# Tuning a minibinder against an epoxide hydrolase domain

An arginine lies among aromatic and hydrophobic side chains on the strands of our target, a limonene-1,2-epoxide hydrolase domain-containing protein from Gammaproteobacteria. A 78-residue minibinder covers this site with its second and third helices. All structures and binding effects here come from computation, not measurement.

Target sequence: MDNNAFVLNRRALMLAGAGLATASVAGCATATNQPVMGNKKDHWTEEEQANVDLVTRFCDDWSRMDAEYLTTFLDEKIIYQMFEGRPDIVGKDDFIKVLDKFLKSMKKVEWITRNSEAIGPIVINERFDHFYAQNDKRSMHFEIAGYFLVKKGKIQVWRDFSLPGGMSKVGPLVPRD

Starting binder: MTSEEAFELIKSKILANIEKMEKLEKGVMETLDDVVKTIYALIGILKPDQIKEIRSLPYELVDKLEEHQDKMEEIAAQ

This is the structural model for those sequences.
Amino acid sequence: MDNNAFVLNRRALMLAGAGLATASVAGCATATNQPVMGNKKDHWTEEEQANVDLVTRFCDDWSRMDAEYLTTFLDEKIIYQMFEGRPDIVGKDDFIKVLDKFLKSMKKVEWITRNSEAIGPIVINERFDHFYAQNDKRSMHFEIAGYFLVKKGKIQVWRDFSLPGGMSKVGPLVPRD
Amino acid sequence: MTSEEAFELIKSKILANIEKMEKLEKGVMETLDDVVKTIYALIGILKPDQIKEIRSLPYELVDKLEEHQDKMEEIAAQ
């Protein structure tokens, strides 16, 4: 059958690509090379793994609610964006100033890393960021995707963003306020 | 020229160029966001040898960002 006779819309082209992938899947599958689950993946170098571990620990340690401690993970010239559309916060001093003001109204913080990816100095993660306020009605829960640039064991850039197409693979796991 | 006229010219020049630097900085960060969002959307369908081939390119982005930061600090210190 001539494939030119089946000019397809974009969705049908993706299904034809899946059919072609099925036809070509007879490639080498070996029992000795299994995908790494969770925060370990076969394609990561030792440096990429270390960067994921650093960023994961940084996110986990937000439960300490200690802005000065958190700056020990950061480069002196850190460029931080809390969420899309906000001005960048540059440098450790401004990072501390912003976080101390925010954390005063919180009684507990818990960040849960759901998935990570890395390539070179880039770490991307998906998180649930729980902020439990002193006034429970002001508590906040965010579904976040963010990226980190890491060099020589320090975070140089951290920016959180919205994903194209939403968060369908993550789903609503925590009720919003 | 009077000293007051010289003062206003210098002040005006500095303020105008601060604004230009801020726009350039915003453009650099938006470029990084675009690259990362593209990687996030597409990296999952790359083959391992394709990932190995492109792995070094993000290091070039970090180096360029650091060069930009260093140049801005050098200018500010003068």

Each candidate makes its swaps in the reference, the best binder so far, and is compared with it.

## Arg55 to Tyr

Binder Arg55, on helix 3, forms a salt bridge with target Glu48, hydrogen-bonds to the His43 backbone and rests against Thr45. Could tyrosine give the binder a tighter hold?

Prediction: No, a far looser hold.

No reliable pose emerges. Tyrosine lacks a positive charge, so losing the salt bridge is a plausible cause.

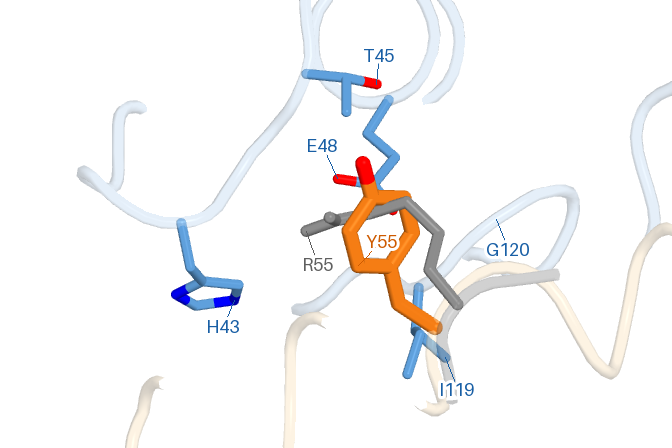
Arg55 to Tyr laid onto the reference pose, with the old side chain gray, the new one orange, and target residues including His43, Thr45 and Glu48 blue. Throughout, dashed lines are the polar contacts of just the one model drawn; the text follows the consensus of the predictions, so the two can differ.

## Asp33 to Glu

On helix 2, binder Asp33 pairs with the site's arginine, Arg159, and hydrogen-bonds to target Tyr147. Does glutamate impair binding?

Prediction: Yes, binding is severely impaired.

The binder's placement becomes uncertain. The charge is unchanged, which suggests that the extra length fits poorly in this reference.

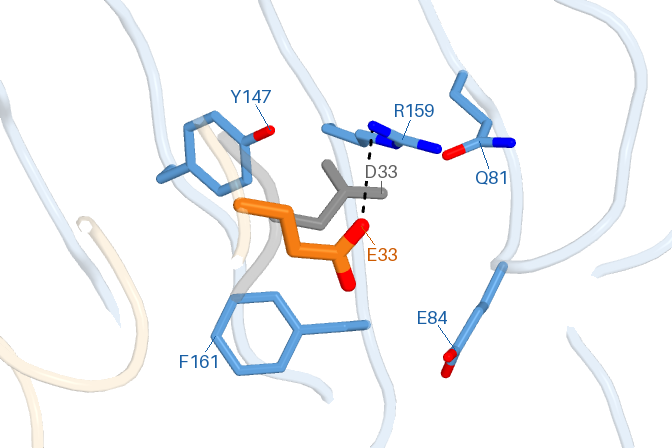
Asp33 to Glu, with target Tyr147, Arg159 and Phe161.

## Asp33 to Tyr and Ile54 to Tyr

This candidate replaces the same aspartate along with Ile54, which touches target Ile119 from helix 3. For binding, is the double tyrosine variant an upgrade or a downgrade?

Prediction: A large downgrade.

There is no dependable structure to inspect. Target Arg159 loses its acidic partner and either ring might crowd the interface, but the effects cannot be separated.

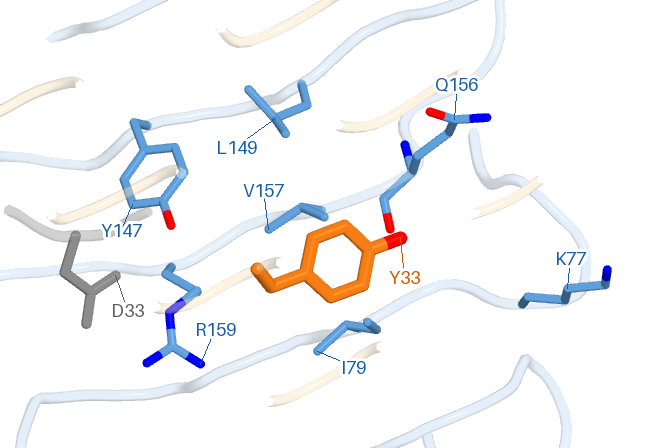
Asp33 to Tyr overlaid on the reference pose, near target Tyr147, Leu149 and Arg159.

## Arg55 to Glu

Here an acid replaces the binder arginine that pairs with target Glu48. Is this likely to be harmful to binding?

Prediction: Yes, likely very harmful.

No convincing complex forms in the model. Two negative charges would face each other, probably turning attraction into repulsion.

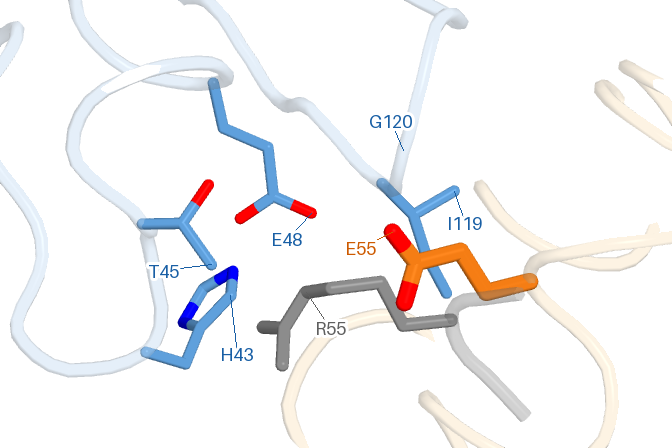
Arg55 to Glu on the reference pose, with target His43, Thr45 and Glu48.

## Gln69 to Arg

Binder Gln69, on helix 3, only grazes target Lys77 and Ile79. If I may ask, does arginine reduce how well the binder holds on?

Prediction: No, the hold becomes firmer.

Arg69 hydrogen-bonds to the backbone of target Lys77 and lies against Ile79. Its longer reach seems to turn a glancing contact into a useful one. This candidate becomes the reference.

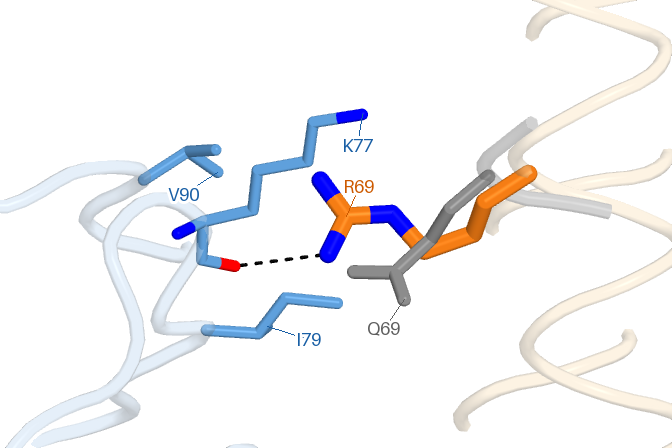
Gln69 to Arg, with target Lys77, Ile79 and Val90.

## Lys37 to Glu and Ile51 to Val

Binder Lys37, on helix 2, forms a salt bridge with target Glu84 and leans on Phe161. Binder Ile51, on helix 3, touches target His43. Could glutamate and valine, respectively, tighten the hold?

Prediction: No, the hold is much looser.

The pose is unresolved. Charge reversal near Glu84 may be responsible, though valine's smaller packing surface could also matter.

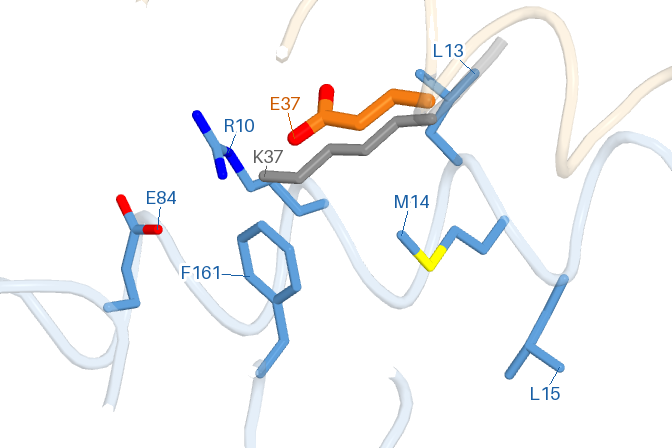
Lys37 to Glu, with target residues including Glu84 and Phe161.

## Arg55 to Met and Leu65 to Ile

Binder Arg55 engages target His43, Thr45 and Glu48, while Leu65, further along helix 3, just brushes target Leu149 and Val157. Do methionine at 55 and isoleucine at 65 impair binding?

Prediction: Yes, binding is greatly impaired.

The binder cannot be placed reliably. Methionine is long but uncharged, so the result fits a need for arginine's polar contacts, although Ile65 may contribute.

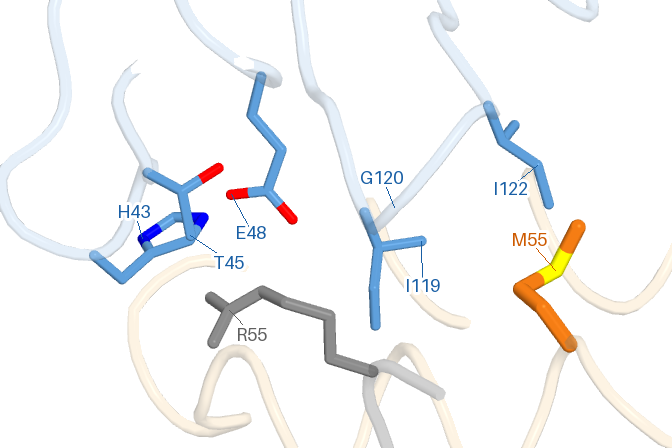
Arg55 to Met superimposed on the reference pose, near target His43, Thr45 and Glu48.

## Ile39 to Trp

Binder Ile39, on helix 2, sits against target Ile119. Is the tryptophan variant an upgrade or a downgrade for binding?

Prediction: A downgrade.

Trp39 still touches Ile119 and adds a hydrogen bond to the target's Ala118 backbone, but the pose shifts. Binder Asp33 and Tyr40 gain contacts, while Met29, Leu32 and Lys37 lose their packing with target Ile79, Leu149 and Phe161, respectively. The bulky ring may fit awkwardly, though the contacts alone do not explain the loss.

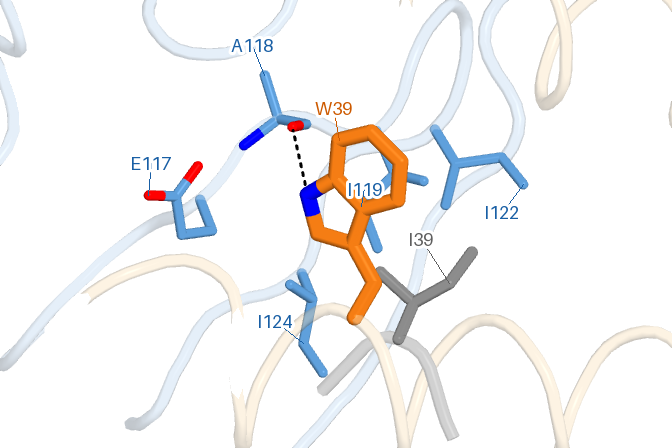
Ile39 to Trp, with target Glu117, Ala118 and Ile119.

## Leu32 to Phe and Ile43 to Leu

Along helix 2, binder Leu32 meets target Tyr147 and Leu149, and binder Ile43 meets target Glu117 and Ile119. Are phenylalanine at 32 and leucine at 43 likely to harm binding?

Prediction: Yes, the harm is likely large.

No trustworthy pose results. Both swaps stay hydrophobic, which points to size or shape at one or both positions.

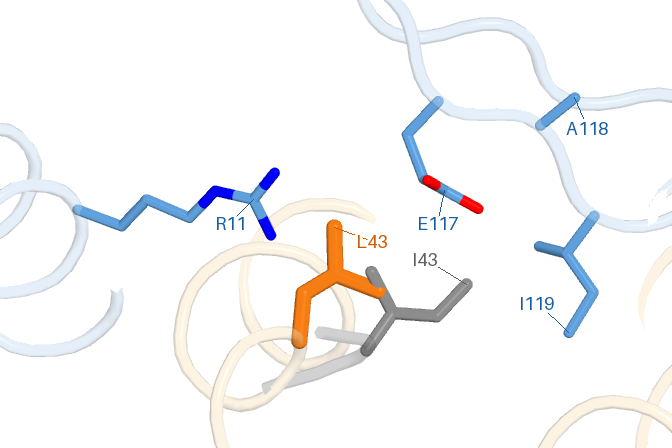
Ile43 to Leu on the reference pose, beside target Glu117, Ala118 and Ile119.

## Pro58 to Glu and Asp63 to Thr

On helix 3, binder Pro58 nestles against target Ile119, Pro121 and Ile122, and binder Asp63 forms a salt bridge with target Lys151. May I ask whether glutamate at 58 and threonine at 63 reduce the hold?

Prediction: Yes, the hold is sharply reduced.

The bound arrangement is uncertain. Putting a charge into a hydrophobic patch could be costly, as could removing the salt bridge.

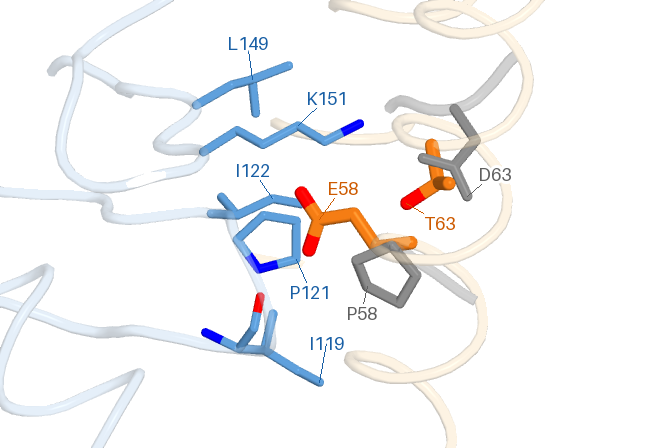
Pro58 to Glu and Asp63 to Thr laid onto the reference pose, with target Ile119, Pro121, Ile122 and Lys151.

## Tyr40 to Leu

Binder Tyr40, on helix 2, lies across target Ile124, Ala145 and Phe161 and hydrogen-bonds to Glu126. Could leucine give a tighter hold?

Prediction: No, a far looser one.

The model settles on no clear pose. Leucine has neither the broad ring nor the hydroxyl, so both packing and hydrogen bonding probably suffer.

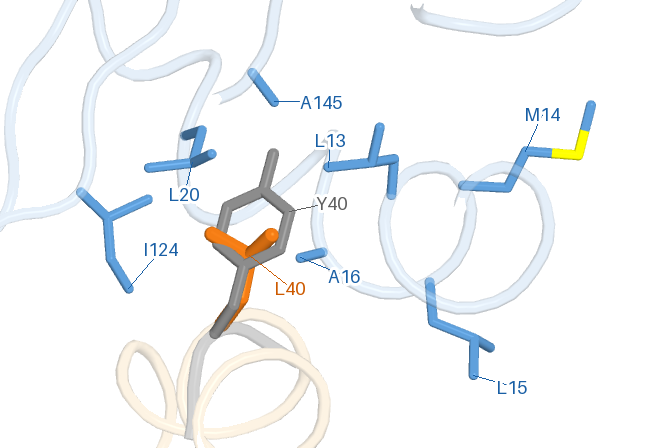
Tyr40 to Leu, with target residues including Leu15, Ile124 and Ala145.

## Leu32 to Trp and Glu66 to Arg

Binder Leu32 contacts target Tyr147 and Leu149. Binder Glu66, on helix 3, pairs with target Lys151 and hydrogen-bonds to Gln156. Do tryptophan at 32 and arginine at 66 impair binding?

Prediction: Yes, binding is badly impaired.

Without a reliable pose, two explanations remain open: Arg66 may repel target Lys151, and Trp32 may be too large.

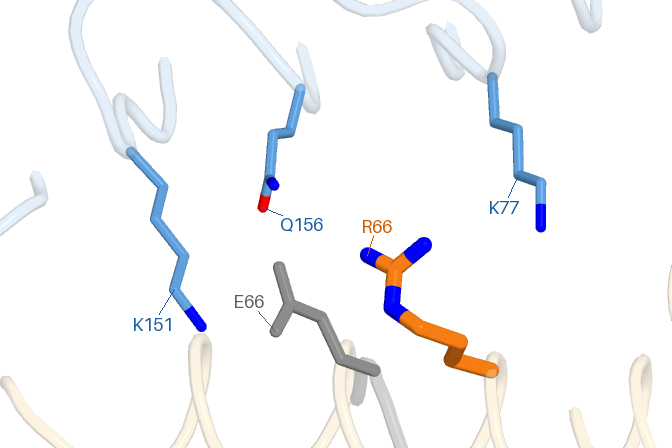
Glu66 to Arg overlaid on the reference pose, with target Lys77, Lys151 and Gln156.

## Pro58 to Ala

Alanine replaces the binder proline that touches target Ile119, Pro121 and Ile122. For binding, is this an upgrade or a downgrade?

Prediction: An upgrade.

Ala58 keeps the Ile119 contact, and the pose shifts. Binder Tyr40 gains a hydrogen bond to target Asn115 and contact with Glu117, and binder Asp33 reaches target Phe161. Binder Met29, Leu32 and Lys37 lose their links to target Ile79, Leu149 and Glu84, respectively.

Much of this exchange also accompanies Trp39, so it hardly explains the gain. Alanine may simply suit the helix better while staying small and nonpolar. This candidate, carrying Ala58 and Arg69, becomes the reference.

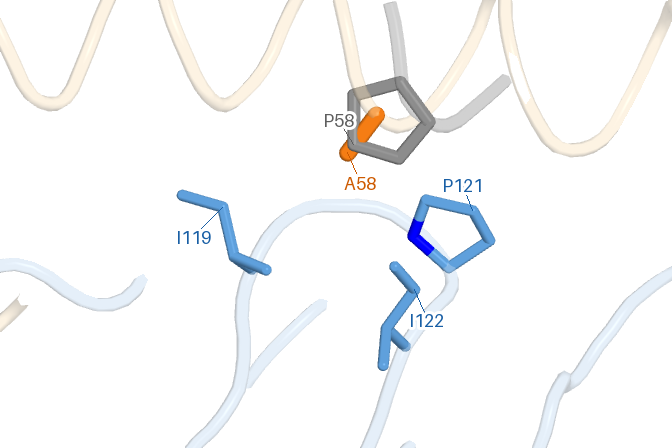
Pro58 to Ala, with target Ile119, Pro121 and Ile122.

## Val35 to Ile

Binder Val35, on helix 2, makes no lasting contact with the target. Is isoleucine likely to be harmful to binding?

Prediction: No, likely neutral.

Ile35 also stays clear of the target, which probably explains the similar result. Binder Arg69 gains a salt bridge with target Asp75 and packing with Lys77, without evident benefit. The swap is not kept.

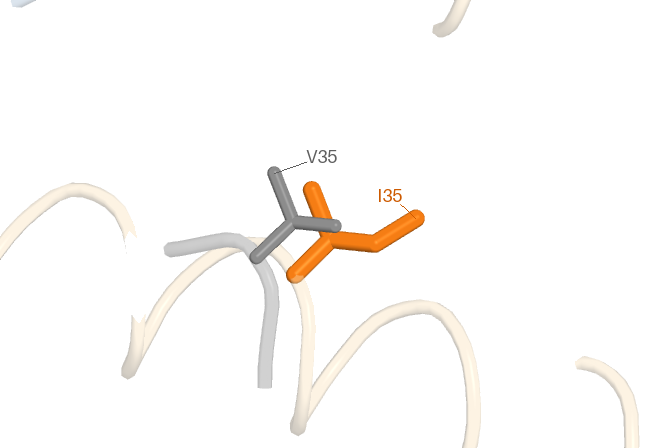
Val35 to Ile, with no target residue near enough to draw.

## Asp33 to Glu and Tyr59 to Ala

Binder Asp33 now pairs with target Arg159, hydrogen-bonds to Tyr147 and touches Met1 and Phe161. Binder Tyr59, on helix 3, hydrogen-bonds to target Glu47 and covers Gly120 and Pro121. If you don't mind the question, do glutamate at 33 and alanine at 59 reduce the hold?

Prediction: No, the hold becomes far firmer.

Glu33 keeps the Arg159 salt bridge and the Phe161 contact, while Ala59 only skims Pro121. Binder Val36 and Glu73 lose packing with target Ile122 and Lys77, respectively. These contacts do not explain the gain.

Glu33 alone fares badly in the starting binder, so context appears to matter. Trimming Tyr59, or the shift that comes with Ala58, may make room for it, but neither new swap can be credited separately. Both are kept.

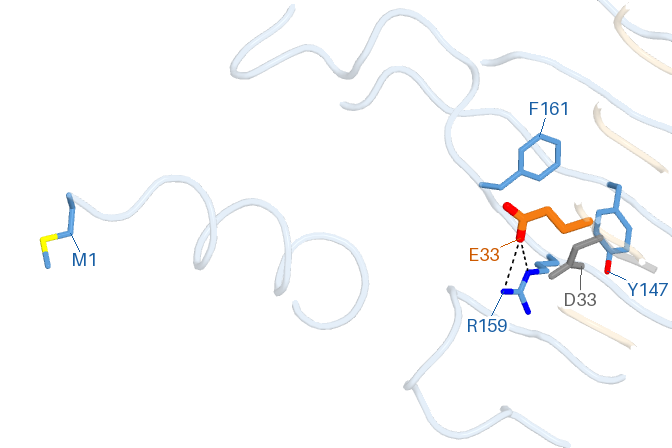
Asp33 to Glu, with target Met1, Tyr147, Arg159 and Phe161.

## The design with Glu33, Ala58, Ala59 and Arg69

That candidate is the overall best. Its interface is modelled with confidence, and its predicted binding is far better than the starting binder's.

Final sequence: MTSEEAFELIKSKILANIEKMEKLEKGVMETLEDVVKTIYALIGILKPDQIKEIRSLAAELVDKLEEHRDKMEEIAAQ

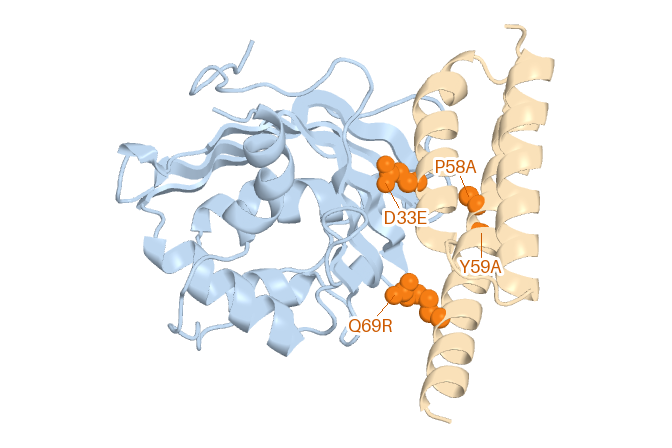
The whole final complex, with the target pale blue, the binder pale orange and the side chains that differ from the start as orange spheres.

## What this target wants

The predictions favor matched charges around a hydrophobic center. The binder's Arg55 faces target Glu48, and every candidate replacing it fares far worse. An acid at binder position 33 suits target Arg159, with the preferred length apparently depending on its surroundings. Binder Asp63 and Glu66 pair with target Lys151, though neither is tested alone. Arginine at binder position 69 reaches target Ile79 and is favored over glutamine.

In the center, the predictions favor binder Tyr40, whose ring covers target Ile124 and whose hydroxyl can bond to Asn115 and Glu126. The binder's isoleucines at 39, 43 and 54 surround target Ile119, while its Leu32 and Val36 meet target Tyr147. Near the target's Pro121 loop, alanine is favored at binder position 58, and at 59 when it comes with Glu33.

The predictions argue against an acid at 55, leucine at 40 and tryptophan at 39. Paired swaps also caution, less directly, against aromatic rings at 32, 33 or 54, an acid at 58, and reversed charges at 37 or 66.